The DNA-binding domain of a phage repressor offers a binder a difficult surface: a shallow greasy patch made by short helices and loops, with charged side chains around its edge. A binder has to bury enough oil to hold on, yet still answer those charges, since a charge buried without a partner is costly. The target here is a phage Cro-like repressor from Lactobacillaceae, and the binder is an 88-residue helical minibinder.

Target sequence: MSFEVNLELIKTVRVKKGMSLTHMAEVLGLPSTDKYSRREKGEYRFRAVEIPAVAKELGIPYEKIFVSSLRKSKKESVSKHIHAQREEAVK

Starting binder sequence: MRRRRRRRFSEAARALLEMFKSLYKHFDEEDALQIFLPIIRELAEEDKDDLRDFIRLAKRSGDKRAKKVIKEAIKEDKEIREIYEEVV

Folding the sequences together gives this model.
């Protein structure tokens, strides 16, 4: 079983709390807002030390910050499988 | 008293231990290890000072589960073992 950071939850809570992308970049010590935005979109990984910092800033319980790939597959059904296959084909 | 702040542990290392404890409370041990082993590996690659502090904190806290994740990470990664041996 594999797990990943729940990016959808992070975005949803940030928006609900009215926190800006710039604020989050500052919290994580990132050099630009774009660096945070790319993480939240899944274009770049949150670094290991950034994960608890994001969860703490947003008030997300640590156990909720991670989601199983199987559980995500149940919600999003099919398209994740296809996308993962394509990404592996790109080196 | 503005010496270097090496006296304790980095804020990041403390947060990582707290996150690890939470994962063990809410996931099976095997799932918690699967979540946290990649985190430990990334620290070894990107944030070595924080990994050193995490190891020191885990040892001083006496948390058996944190010690177990470190032992599992050492089995899989020689670089992590070398870092571990630096701080023991």

All structures and effects described here were calculated from models of the interface; none was measured in an experiment.

On the target, the greasy patch comprises F3, A48, V49, I51, P52, Y62 and F66, with R45, R47 and E63 supplying charge. In the starting model, binder helix 1 covers much of it: A12 touches V49, A15 and L16 meet P52, L23 meets F66, and M19 reaches I51, P52, Y62 and F66 together. S22 hydrogen-bonds to E63. The loop residue F27 and helix 2 residues D31 and I35 meet F3, and I39 meets F66. Further along helix 2, L43 touches A48, while E42 pairs with R45, contacts R47 and A48, and hydrogen-bonds to the A48 backbone. D47, in the next loop, pairs with R47.

Trial 1 combined three binder mutations, L16S/D31N/L43I. Effect on affinity, L16S/D31N/L43I: predicted to be strongly detrimental, so the incumbent stayed. Before the change, L16 lay against P52, D31 against F3 and L43 against A48. Afterwards the model could not place the binder reliably, so no new contacts can be read. Swapping greasy leucine for small, polar serine probably contributed, but the three were not separated.

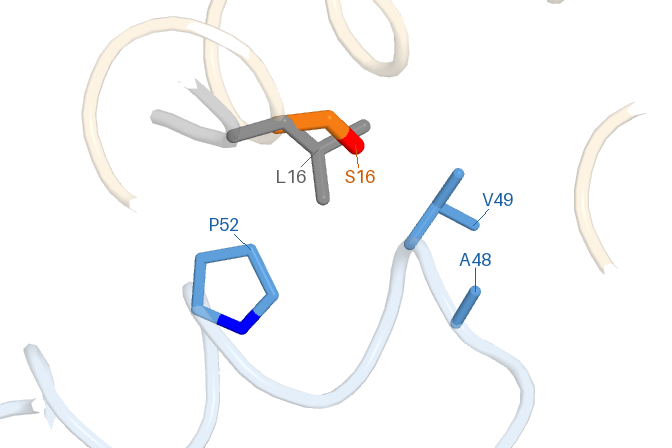
Close-up of L16S from trial 1, with the old side chain gray, the new one orange and target residues A48, V49 and P52 blue. The close-ups each come from a single predicted structure, whose polar contacts are dashed; some don't hold up in repeat predictions, and the text doesn't count them.

Trial 2 tested S22N/F27D/D31N on the same incumbent. Think of S22N/F27D/D31N as a predicted downgrade to binding; the incumbent was kept. N22 still touched Y62 but lost the hydrogen bond to E63. F27 had rested on F3 and E63, whereas D27 only grazed E63, and N31 no longer met F3. An acid in place of an aromatic ring, beside the target's own acid, is a likely part of the cost.

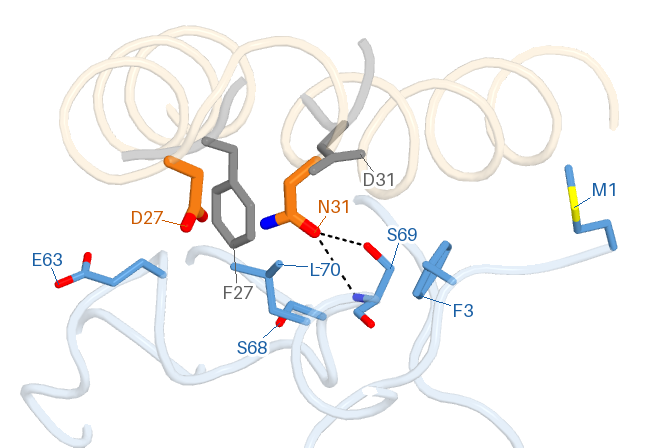
Close-up of F27D and D31N, with target residues M1, F3, E63, S68, S69 and L70.

Trial 3 made a single mutation, D77N, in a binder loop. Seemingly, the D77N variant's predicted affinity for the target, compared with that of the incumbent, is about the same, and the incumbent was retained. Neither side chain had a lasting contact with the target. The model did lose the salt bridge between binder D47 and target R47, apparently without much penalty.

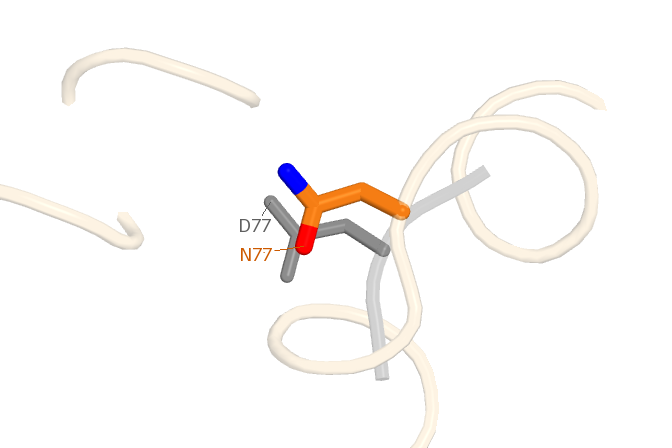
Close-up of D77N, where no target residue is close enough to be drawn.

Trial 4 joined A15V/E42A/E46Y, one mutation in helix 1 and two in helix 2. With A15V/E42A/E46Y, the binder may well bind the target far less avidly, by prediction, and the incumbent stood. A15 had touched P52, E46 had only brushed R47, and E42 had supplied the charge pairing with R45 and the bond to A48's backbone. The new complex had no dependable arrangement. Alanine cannot replace glutamate's charge, which may be one reason.

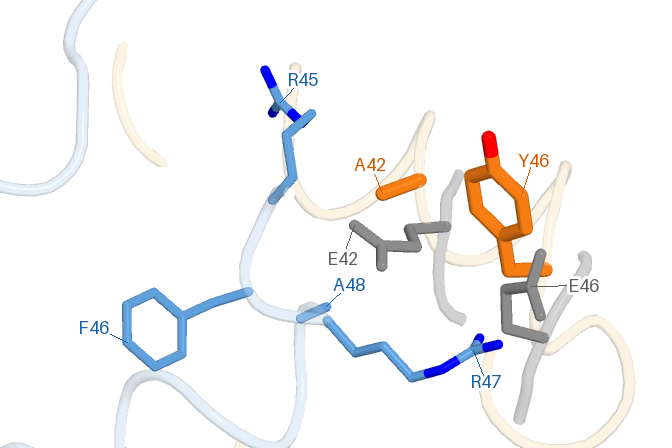
Close-up of E42A and E46Y, with target residues R45, F46, R47 and A48.

Trial 5 changed helix 2 alone, with Q34Y/E42M/E46W. Summary for Q34Y/E42M/E46W: a large predicted setback, leaving the incumbent in place. This time the contacts remained readable. M42 touched F3, R45, R47 and A48, but the salt bridge and hydrogen bond made by E42 were gone. Y34 and W46 made only glancing contacts, as their predecessors had. The likely lesson is that more grease near two arginines does not make up for a lost acid.

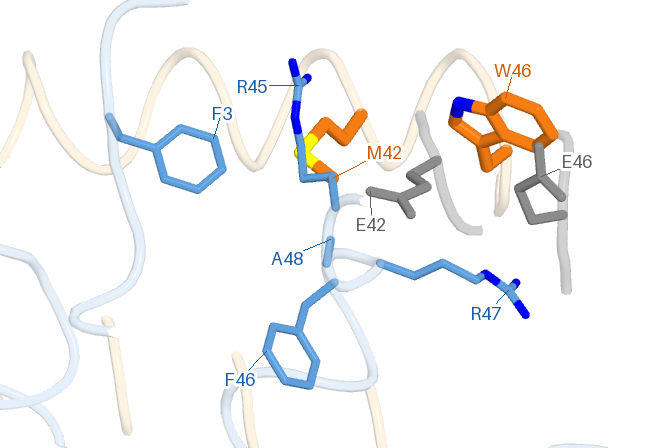
Close-up of E42M and E46W, with target residues F3, R45, F46, R47 and A48.

Trial 6 brought together A15V/I39Y/E42K. Effect on affinity, A15V/I39Y/E42K: expected to be severely detrimental, and the incumbent went forward unchanged. The old A15 met P52 and the old I39 met F66; neither contact could be traced in the unreliable new model. K42 puts a positive charge where E42 had faced R45 and R47, so repulsion is a reasonable suspect, though not a proven sole cause.

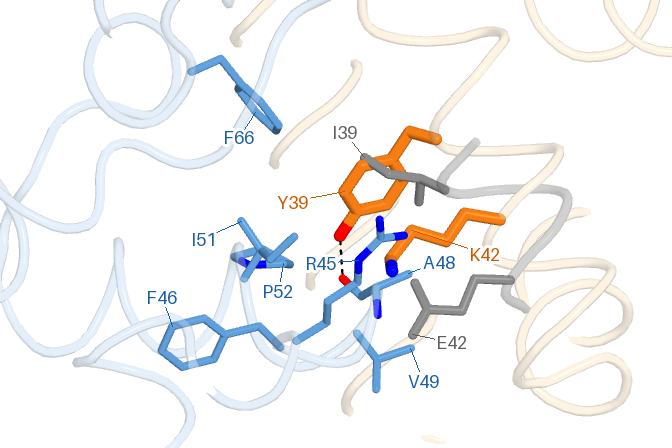
Close-up of I39Y and E42K, with target residues R45, F46, A48, V49, I51, P52 and F66.

Trial 7 introduced three acids, M19E/D31E/D47E. Think of M19E/D31E/D47E as a steep downgrade to binding, at least in the model; the incumbent survived. M19 had been the broadest greasy contact, touching I51, P52, Y62 and F66, while D31 met F3 and D47 paired with R47. The complex lost any trustworthy pose. A charged glutamate is poorly suited to M19's oily surroundings, which probably mattered.

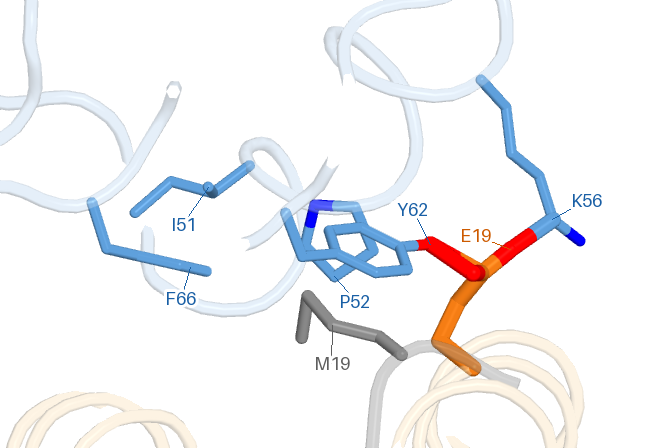
Close-up of M19E, with target residues I51, P52, K56, Y62 and F66.

Trial 8 applied L37Q/P38R/E72K, at positions without steady target contacts. Seemingly, the L37Q/P38R/E72K variant's affinity for the target, compared with that of the incumbent, is predicted to be about the same, so nothing was carried forward. R38 came only marginally near F3 and E4. Elsewhere, E42 lost its contacts with R47 and A48, including the hydrogen bond, and the contacts do not explain why this cost so little.

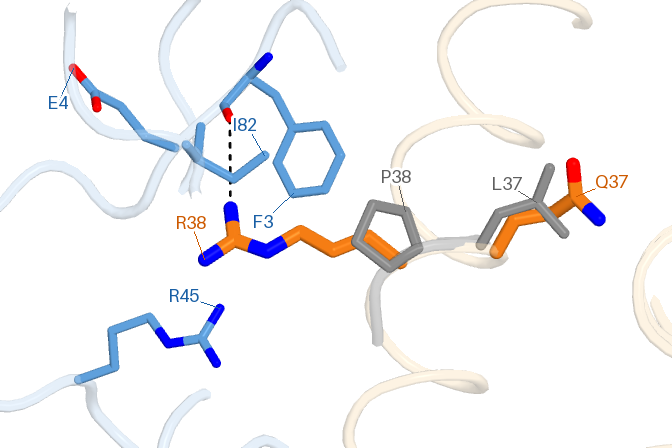
Close-up of L37Q and P38R, the old binder laid onto the new pose, with target residues F3, E4, R45 and I82.

Trial 9 paired changes in both helices with one in the loop between them: A15V/F27Y/E42M. With A15V/F27Y/E42M, the binder may well bind the target much less avidly, according to the model, and the incumbent held. F27 had touched F3 and E63, A15 had touched P52, and E42 had made its polar contacts. None could be assigned confidently afterwards. Losing the acid at 42 is again a plausible contributor; F27Y cannot be judged separately.

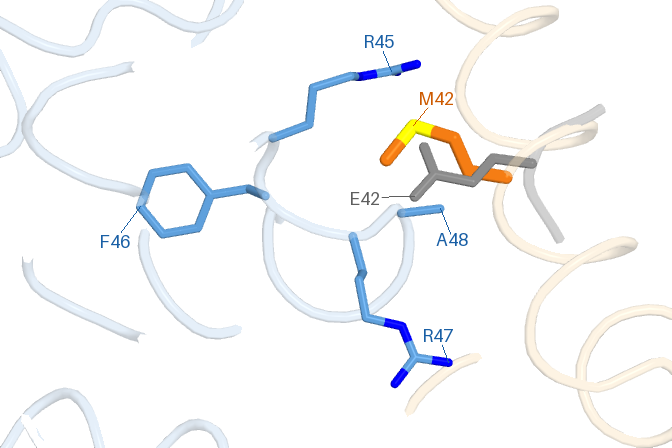
Close-up of E42M, the variant laid onto the earlier design's pose, with target residues R45, F46, R47 and A48.

Trial 10 isolated one position in helix 1 with M19P. Summary for M19P: a major setback in predicted binding, with the incumbent retained. M19's contacts with I51, P52, Y62 and F66 gave way to a model without a credible docking arrangement. Proline disfavors the middle of a helix and offers less greasy reach than methionine, so both the helix and its contacts may have suffered.

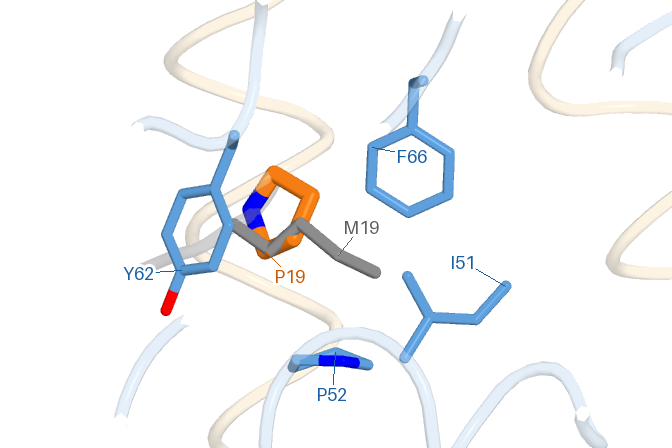
Close-up of M19P, with target residues I51, P52, Y62 and F66.

Trial 11 was another single mutation, A12M. Effect on affinity, A12M: detrimental by prediction, so the incumbent remained. M12 still touched V49, but M19 lost I51 and I39 lost F66. The larger side chain probably crowded this close helix packing, gaining nothing at V49 while disturbing contacts elsewhere.

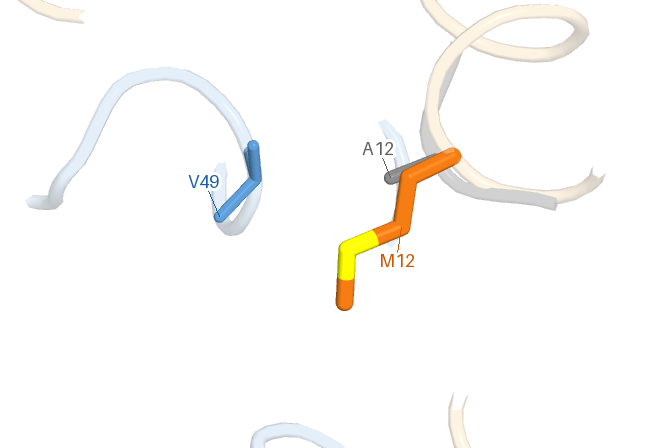
Close-up of A12M, with target residue V49.

Trial 12 made L17M in helix 1, at a position without steady target contact. Think of L17M as an approximately neutral edit for predicted binding; the incumbent was not replaced. M17 also made no lasting contact. The salt bridge between E42 and R45 disappeared, yet the prediction hardly moved, which suggests that this pairing alone is not decisive.

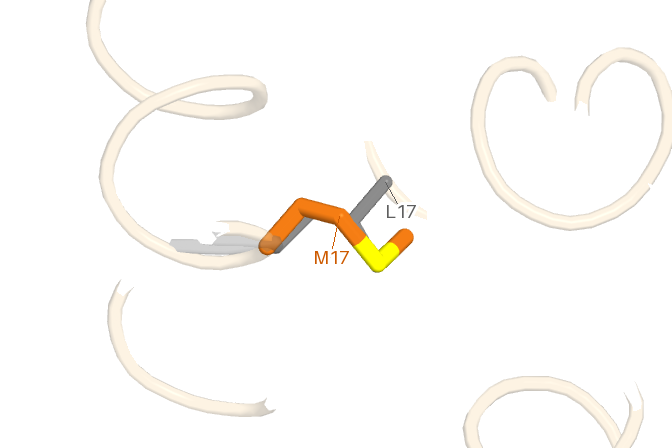
Close-up of L17M, the old binder laid onto the new pose, where no target residue is close enough to be drawn.

Trial 13 combined M1N/R14K/L23V. Seemingly, the M1N/R14K/L23V variant's affinity for the target, compared with that of the incumbent, is predicted to be higher, and all three mutations were carried forward. Residues 1 and 14 touched nothing steadily before or after. V23 kept the greasy contact with F66 using a smaller side chain, and S22 now hydrogen-bonded to the backbone of E63. That new bond may have helped, but the credit cannot be divided.

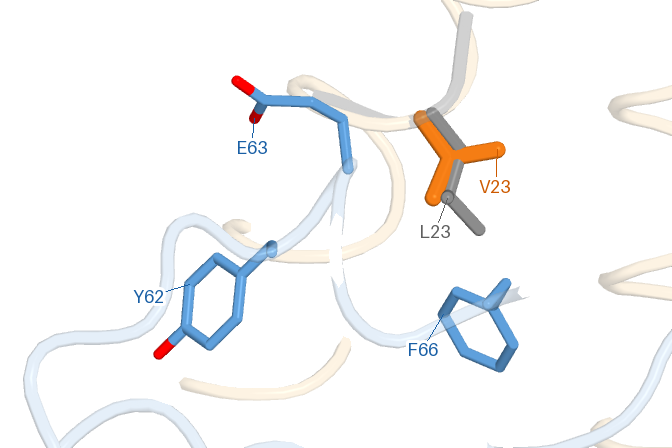
Close-up of L23V, with target residues Y62, E63 and F66.

Trial 14 started from that new incumbent and added V23M/P38Y/I39Y. With V23M/P38Y/I39Y, the binder may well bind the target far less avidly, the model suggests, so the incumbent from trial 13 stayed. V23 and I39 had both met F66, while P38 had no steady contact. The altered complex could not be placed with confidence. Three bulkier side chains may have been too much for the space available.

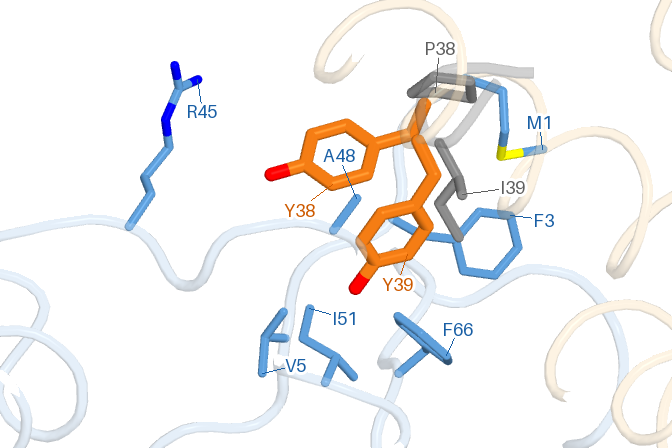
Close-up of P38Y and I39Y, with target residues M1, F3, V5, R45, A48, I51 and F66.

Trial 15 tested I40L/E42D/E82R. Summary for I40L/E42D/E82R: a predicted improvement, and all three joined the incumbent. D42 kept the acid, the contact with A48 and the hydrogen bond to its backbone, though it gave up E42's contact with R47. Positions 40 and 82 lacked steady contacts throughout. Keeping the negative charge fits the result, but no single mutation can claim it.

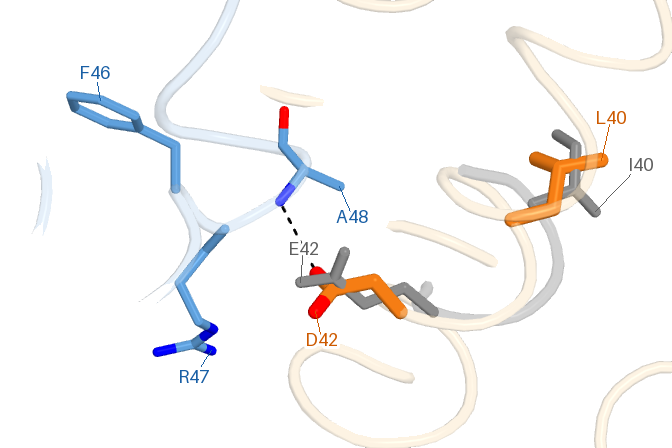
Close-up of I40L and E42D, with target residues F46, R47 and A48.

Trial 16 changed only the last binder residue, V88Q. Effect on affinity, V88Q: beneficial, by prediction, and the mutation was accepted. Neither V88 nor Q88 touched the target steadily, so the contacts offer no explanation for the gain.

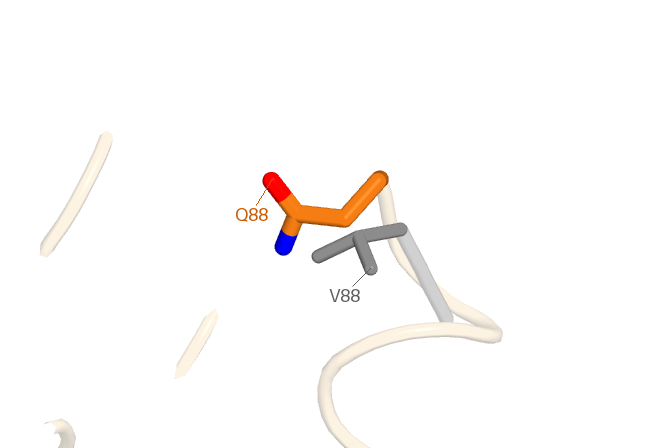
Close-up of V88Q, where no target residue is close enough to be drawn.

The best design overall was therefore the trial 16 variant, predicted to be far better than the start. It carries M1N, R14K, L23V, I40L, E42D, E82R and V88Q.

Final binder sequence: NRRRRRRRFSEAAKALLEMFKSVYKHFDEEDALQIFLPILRDLAEEDKDDLRDFIRLAKRSGDKRAKKVIKEAIKEDKEIRRIYEEVQ

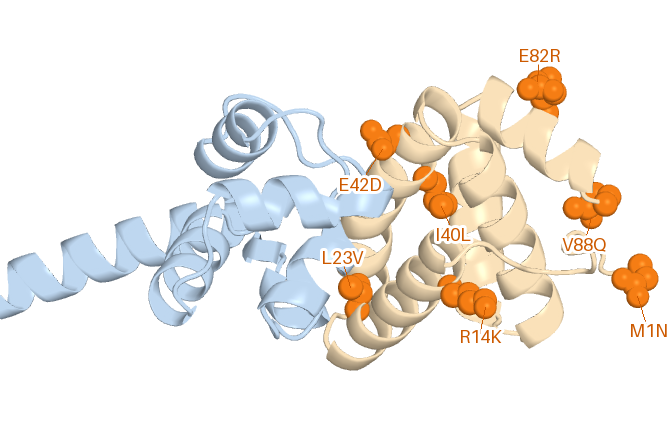
The whole final complex, with the target pale blue, the binder pale orange, and side chains that differ from the start shown as orange spheres.

The predictions favor a binder whose helix 1 lays a greasy, closely fitted face on this target. Position 19 carries the clearest demand: methionine spans I51, P52, Y62 and F66, and proline alone was ruinous there. Position 12 favors small alanine against V49. Valine suits position 23 against F66, while serine at 22 can bond to E63; both readings come from combined mutations. Leucine at 16, alanine at 15 and isoleucine at 39 also look worth keeping, with the same caution.

Around the edge, F27 covers F3 and E63, and D31 also meets F3; their replacements fared badly, but always in company. At 42, an acid looks preferable: alanine, methionine and lysine all appeared in poor combinations, aspartate in a good one. Still, individual polar contacts by E42 and D47 vanished in near-neutral variants, so no one of them should be treated as essential. The predictions advise against charge in the greasy center, proline within helix 1, and extra bulk where the helices already fit closely. Mutations away from the interface can matter too, as V88Q suggests, even when the contacts cannot say why.